Changes to a minibinder against a Campylobacter lanienae YhcH/YjgK/YiaL family protein

The target is a YhcH/YjgK/YiaL family protein from Campylobacter lanienae.

Target sequence: MAIFGNFYDIKHTHYIDYNVEIWNYLENCLLENTIENNRLKQYSIGVFEKVFLNSDIFALEQSYITKSIQKCQYESHLKYIDIQLIVEGSEIIQVANSSYLDILNSYDTSKDLILYRKPIYKTSDLILHKGDIAIFYPFDAHMPCISYKNEEKVIKTVVKIPIKEI

Starting binder sequence: NRAEKARRARERRARYATPEEFIADAVKIIPGLTEEDFAGYSMDELANGLEAYEDAVREGDDEMIAFVTSFFSPADAAR

Predicted starting complex, target first:
Amino acid sequence: MAIFGNFYDIKHTHYIDYNVEIWNYLENCLLENTIENNRLKQYSIGVFEKVFLNSDIFALEQSYITKSIQKCQYESHLKYIDIQLIVEGSEIIQVANSSYLDILNSYDTSKDLILYRKPIYKTSDLILHKGDIAIFYPFDAHMPCISYKNEEKVIKTVVKIPIKEI
Amino acid sequence: NRAEKARRARERRARYATPEEFIADAVKIIPGLTEEDFAGYSMDELANGLEAYEDAVREGDDEMIAFVTSFFSPADAAR
């Protein structure tokens, strides 16, 4: 089951689950006047940047306009745990256990990607605002980028943690 | 090379008067996507996303290629 909540609450309750450098990076994405926050806030919409935290762990920093659910896709990943932090704006990420979903596209190893048909039931909508975090394991299929009330700019970072590094 | 990528995005955006003109070229850059997939995106999103895609291709960055492609990909209704 996906984990979500306010960043500081999740850091407090899951502190031992991840290396301190991951927590420090994510916190610096939220704190004013850090290198990370300043970099993120200057991104134009449509910017996607890869940032290495160490040799094995990276983040995908991104800025985009949220979109209608019809333009969104259900996906999962097998190589990495996703930690998604909202730095600015709001979005809905729908989540379901991958065992409840029909596979649309089988696992693509080059992309680390499985695509699913949208389910009819057993889904949860995570309404995420600035400072909220979500953690997705490989069995947590998710559909991100969904507009909350209105299409709006979101600044987000997604930390990718190799499964064997947990 | 963020500054170089940003400059290339601005230059690419400047080539087109409308999103429709831009989309006609975008479908040639990302394999498997259609004009419908790009519909509704701003010219800034198109320019920045396509530069991120092409930069990822030049670097062999499969995770970024997948991420950018998925960002523009359509809903699953036709699949």

Every structure and every effect on binding described here comes from computation, not from experiment.

The first mutant changes the binder's proline 74 to serine, in a loop that only grazes the target's Gln70, Lys71 and Gln73. The modelled interaction gets stronger, making this the best design so far. Serine is just as peripheral, but hydrogen bonds appear from binder Glu36 to target Lys71 and from binder Ser70 to target Gln73. Removing the rigid proline may let the loop settle.

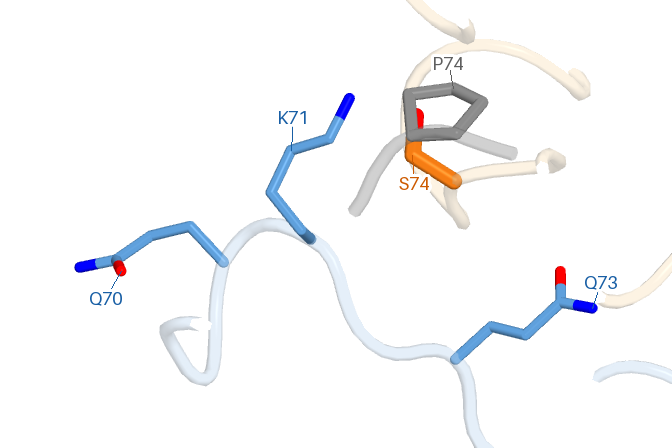
Proline 74 to serine beside target Gln70, Lys71 and Gln73, with the old side chain gray, the new one orange and target residues blue. Here and below, any dashes link polar atoms that lie close in one sampled model; a bond that most other predictions lack is treated as absent in the text.

The next mutant combines aspartate 37 to glutamine, tyrosine 41 to aspartate and alanine 66 to glutamine. The loop residues Asp37 and Tyr41 contact target Lys71, Tyr41 also hydrogen-bonds to target Lys67, and Ala66 in helix 4 rests against target Lys111. It is a far poorer predicted binder and is dropped. No reliable binding arrangement emerges, so blame cannot be assigned.

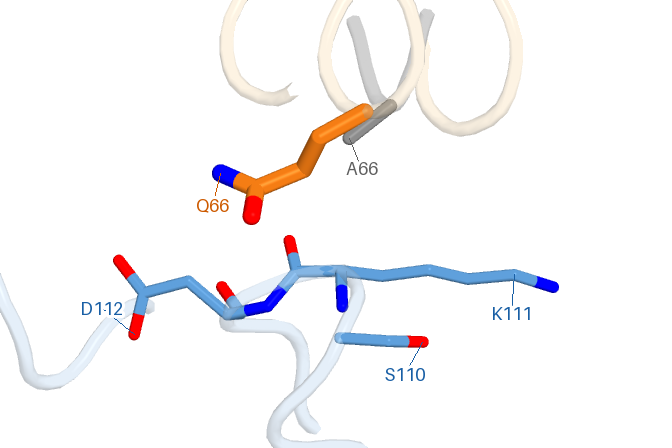
Alanine 66 to glutamine near target Ser110, Lys111 and Asp112.

Glutamate 45 to glutamine and glycine 49 to alanine, in helix 3, come with phenylalanine 71 to tyrosine in helix 4. On the target, Glu45 touches Ile45, Gly46 and Ile65, Gly49 bonds to the Gly46 backbone, and Phe71 lies against Phe48 and Tyr64. The mutant underperforms in silico and is set aside. Gln45 loses target Ile65, while Tyr71 bonds to that residue's backbone and Ala49 reaches target Phe48. Hydrogen bonds to target Phe48 and Lys71 vanish elsewhere, perhaps because the added bulk disturbs the fit.

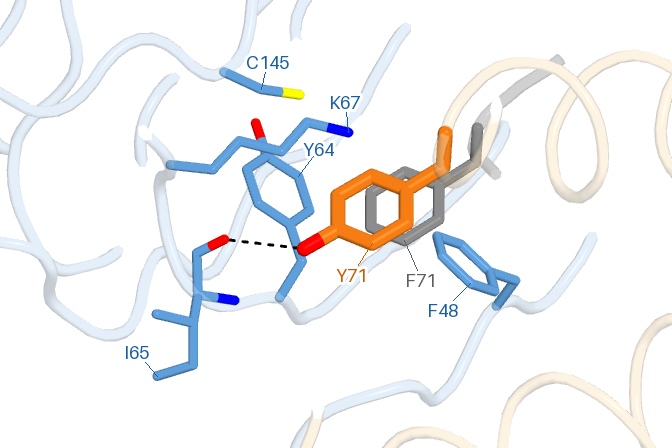
Phenylalanine 71 to tyrosine among target Phe48, Tyr64, Ile65, Lys67 and Cys145.

Glutamate 45 to glutamine returns, now with alanine 75 to serine, a loop position that brushes target Cys72, Gln73, Leu104 and Lys118. The pair is expected to enhance affinity, and both join the best design so far. Gln45 again gives up target Ile65, Ser75 makes only faint contact, and binder Ser70 loses its bonds to target Gln73. These contacts do not explain the gain.

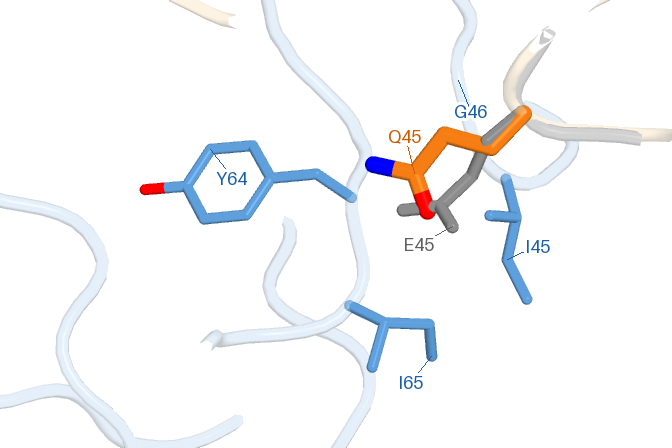
Glutamate 45 to glutamine near target Ile45, Gly46, Tyr64 and Ile65.

Phenylalanine 22 to leucine alters a helix 2 residue with no lasting target contact. The change is predicted to be harmless but brings no real gain, and is not kept. Leucine also stays clear of the target.

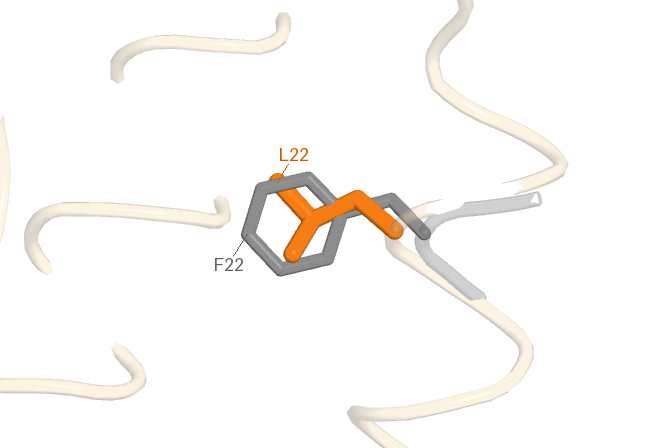
Phenylalanine 22 to leucine, with no target residue close enough to draw.

Tyrosine 53 to isoleucine, in helix 3, is paired with glycine 60 to aspartate, in a loop. Neither original residue steadily touches the target. The modelled interaction gets much weaker, and both are discarded. The replacements make no steady contact either, yet binder Asp37 and Ser70 lose hydrogen bonds to target Lys71 and Glu75. The binder's own shape may depend on the aromatic ring or the flexible glycine.

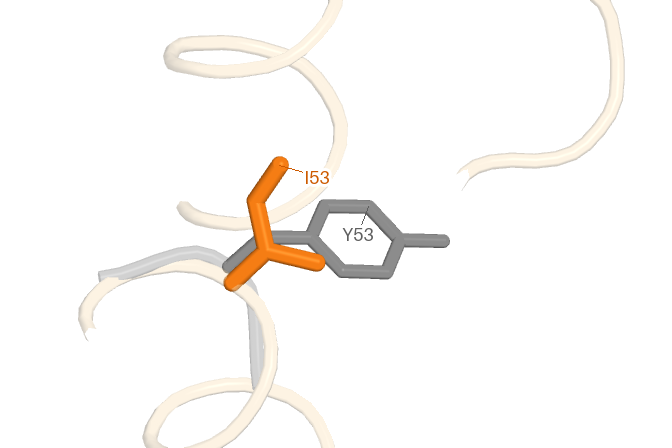
Tyrosine 53 to isoleucine, with no target residue within drawing range.

Phenylalanine 71 to methionine replaces a ring nestled among target Phe48, Tyr64, Lys67 and Cys145. This change alone is predicted to be very harmful, so phenylalanine stays. Methionine reaches only Phe48 and Tyr64 of that group, and binder Asp37, Ala39 and Tyr41 lose their hydrogen bonds to target Lys71 and Lys67. The flat ring probably fills the site in a way that also positions that loop.

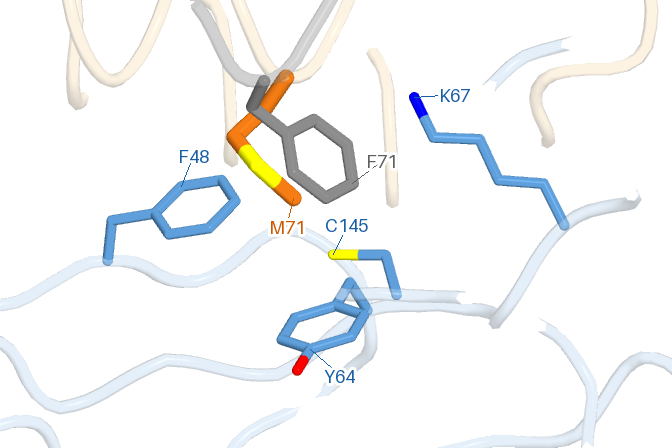
Phenylalanine 71 to methionine among target Phe48, Tyr64, Lys67 and Cys145.

Another mutant changes lysine 5 to isoleucine, methionine 64 to tryptophan and arginine 79 to leucine. Lys5 in helix 1 forms a salt bridge with target Glu49 and bonds to the target's Phe48 backbone. Met64 in helix 4 covers target Phe48 through Lys50, and the terminal Arg79 skims target Asn105. The mutant badly underperforms in silico and is rejected. Its placement is uncertain, leaving lost charge pairing and tryptophan's bulk as possible causes.

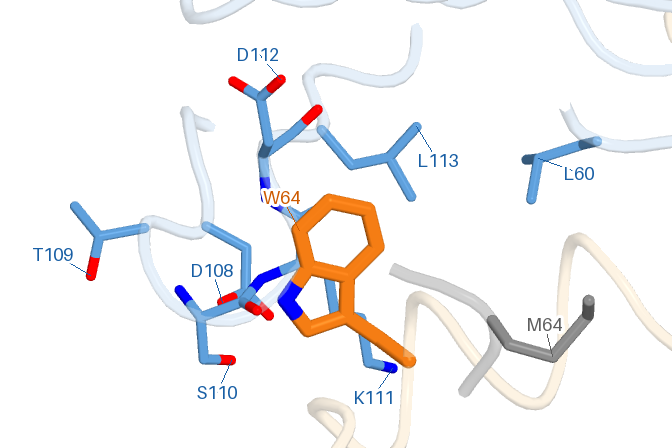
Methionine 64 to tryptophan, overlaid on the earlier design's pose, near target Leu60, Lys111 and Leu113.

Alanine 66 to proline and phenylalanine 71 to glutamate alter the helix 4 residues facing target Lys111 and the site around target Tyr64, respectively. They are expected to reduce affinity sharply and are not retained. The binder shifts, Pro66 still meets Lys111, and Glu71 keeps only target Phe48. Proline may distort the helix, and a carboxylate is likely a poor match for aromatic neighbours.

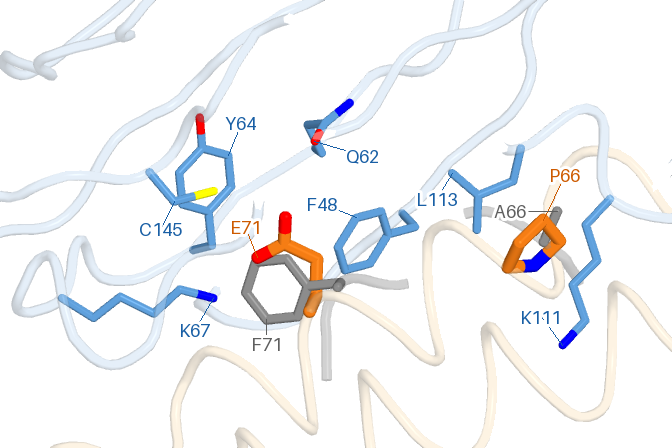
Phenylalanine 71 to glutamate and alanine 66 to proline, near target Phe48, Tyr64 and Lys111.

Next come alanine 52 to asparagine in helix 3, and isoleucine 65 to valine and phenylalanine 67 to glutamine in helix 4. Ala52 touches target Phe48, Ile65 has no steady partner, and Phe67 leans on target Phe48, Leu60 and Gln62. The mutant is a better predicted binder and becomes the best design so far. Asn52 hydrogen-bonds to the target backbone at Gly46 and Phe48, Gln67 keeps the ring's neighbours while bonding to target Gln62, and Val65 grazes target Lys111. The amides plausibly satisfy exposed polar groups, though no change is tested separately.

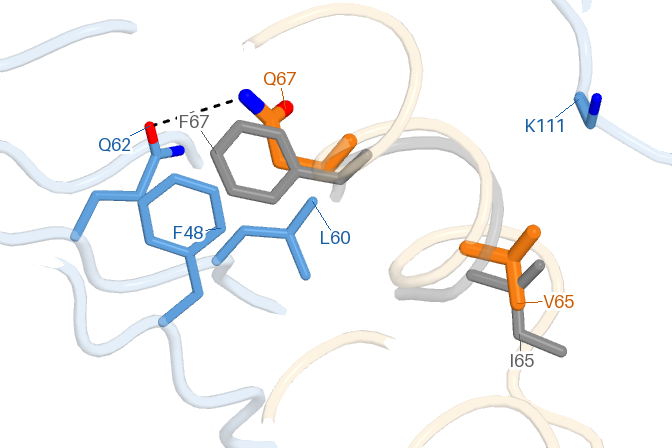
Phenylalanine 67 to glutamine and isoleucine 65 to valine, near target Phe48, Leu60, Gln62 and Lys111.

In helix 1, arginine 2 to lysine accompanies lysine 5 to histidine. Arg2 lies against target Glu49 and the like-charged Arg39, while Lys5 holds target Glu49 and the Phe48 backbone. The modelled interaction weakens greatly, so neither is adopted. Both replacements make only glancing contact. Histidine, shorter and mostly neutral, probably cannot sustain the salt bridge.

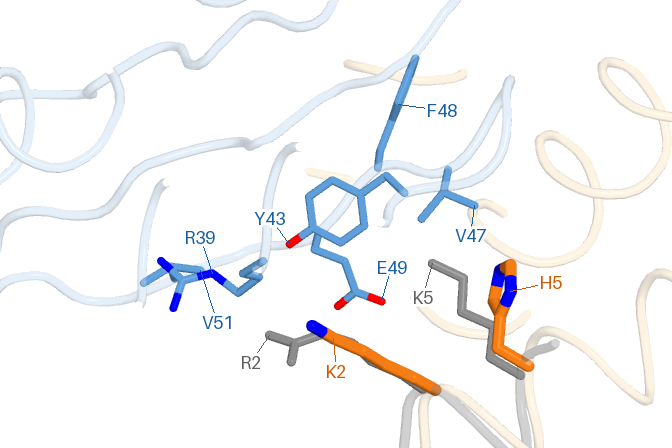
Arginine 2 to lysine and lysine 5 to histidine, near target Arg39, Val47, Phe48 and Glu49.

Asparagine 48 to leucine replaces a helix 3 residue that bonds to the target's Ile45 backbone and touches its Gly46 and Val47. The change is predicted to be harmful and is left behind. Leucine retains only Gly46, and binder Asn52 loses its bond to target Phe48. Though similar in size, leucine lacks the amide that seems to anchor this stretch.

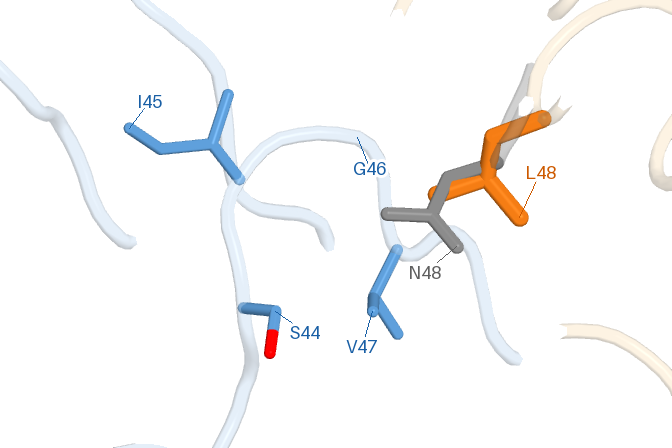
Asparagine 48 to leucine beside target Ser44, Ile45, Gly46 and Val47.

Asparagine 52 to glutamate swaps out the amide bonded to the target backbone at Gly46 and Phe48. The result is a much poorer predicted binder, and asparagine stays. Glutamate still touches target Val47 and Phe48, but loses those bonds and sits near target Glu49. Charge repulsion probably compounds the loss.

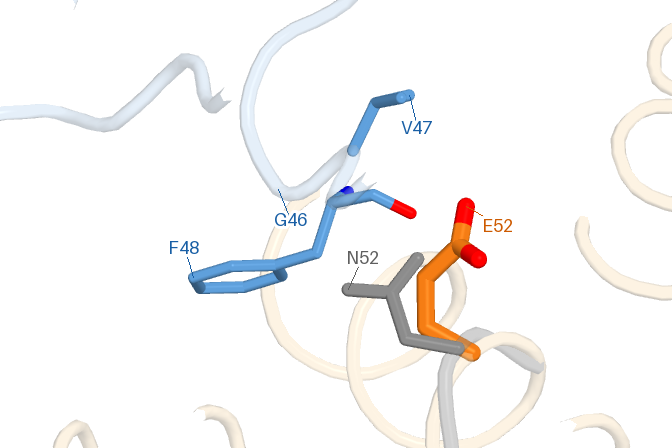
Asparagine 52 to glutamate beside target Gly46, Val47 and Phe48.

Aspartate 61 to glycine and alanine 78 to leucine both fall in loops. Asp61 forms a salt bridge with target Lys50, and Ala78 brushes target Leu104 and Asn105. The pair is expected to reduce affinity greatly and is dropped. No dependable complex is modelled, so the missing acid is only a suspect.

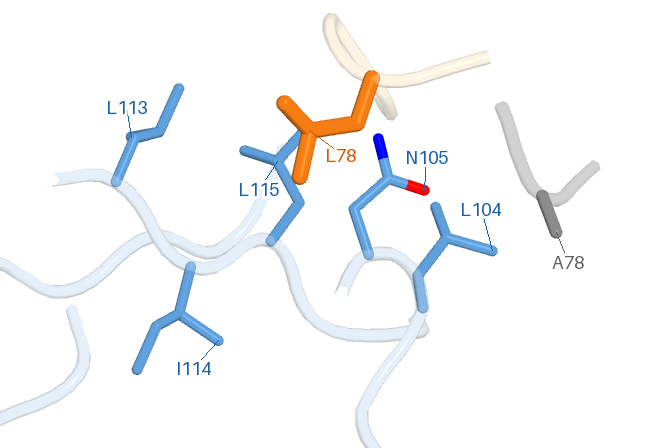
Alanine 78 to leucine, overlaid on the earlier design's pose, near target Leu104, Asn105 and Leu115.

Aspartate 61 to glutamate, at the salt bridge to target Lys50, comes with phenylalanine 71 to arginine, at the ring beside target Phe48 and Tyr64. This mutant underperforms heavily in silico and is not kept. Glu61 scarcely reaches Lys50. Arg71 bonds to target Gln62 but approaches the like-charged target Lys156, and the binder's loop bonds to target Lys71 disappear. Either change could be responsible.

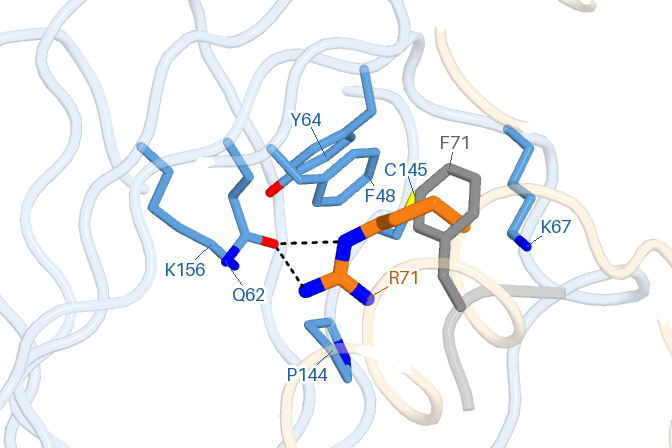
Phenylalanine 71 to arginine among target Phe48, Gln62, Tyr64 and Lys156.

Asparagine 52 to aspartate revisits the contact with the target's Gly46 and Phe48 backbone. The modelled interaction gets weaker, and the change is rejected. Aspartate keeps the Phe48 bond but loses the one to Gly46, likely because a carboxylate cannot donate a hydrogen bond. Its shorter reach may explain why it costs less than glutamate.

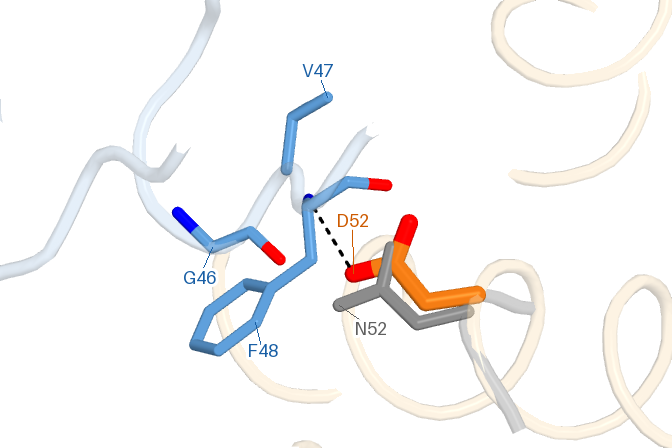
Asparagine 52 to aspartate beside target Gly46, Val47 and Phe48.

The best design overall carries Gln45, Asn52, Val65, Gln67, Ser74 and Ser75. It is a far better predicted binder than the start, with a confidently modelled interface.

Final sequence: NRAEKARRARERRARYATPEEFIADAVKIIPGLTEEDFAGYSMDQLANGLENYEDAVREGDDEMVAQVTSFFSSSDAAR

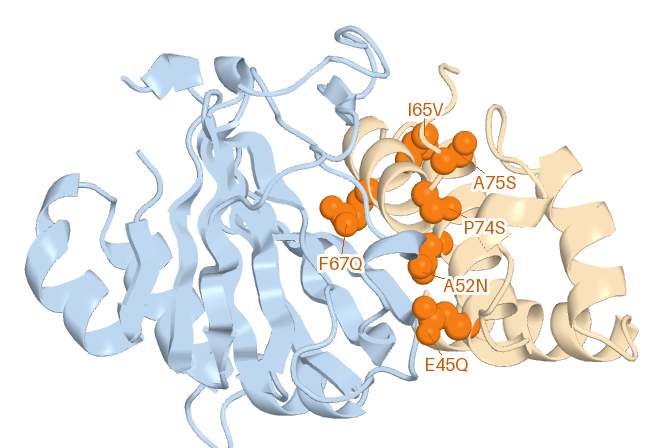
The final complex, with the target pale blue, the binder pale orange and side chains that differ from the start as orange spheres.

Against this target, the predictions favor neutral amides at binder positions 48 and 52, where asparagines bond to the target backbone between Ile45 and Phe48. They favor phenylalanine at 71, against target Phe48 and Tyr64, and accommodate glutamine at 67 facing target Gln62 and serine in the loop at 74. With less certainty, because these positions only change in combination, they favor Lys5 opposite target Glu49, Asp61 opposite target Lys50, Met64 over target Phe48 and Tyr41 beside target Lys67 and Lys71. They disfavor leucine at 48, acids at 52, and flexible or charged replacements for the ring at 71. Binder Tyr53 and Gly60 also deserve caution, since changing them together is predicted to be costly even without steady target contact.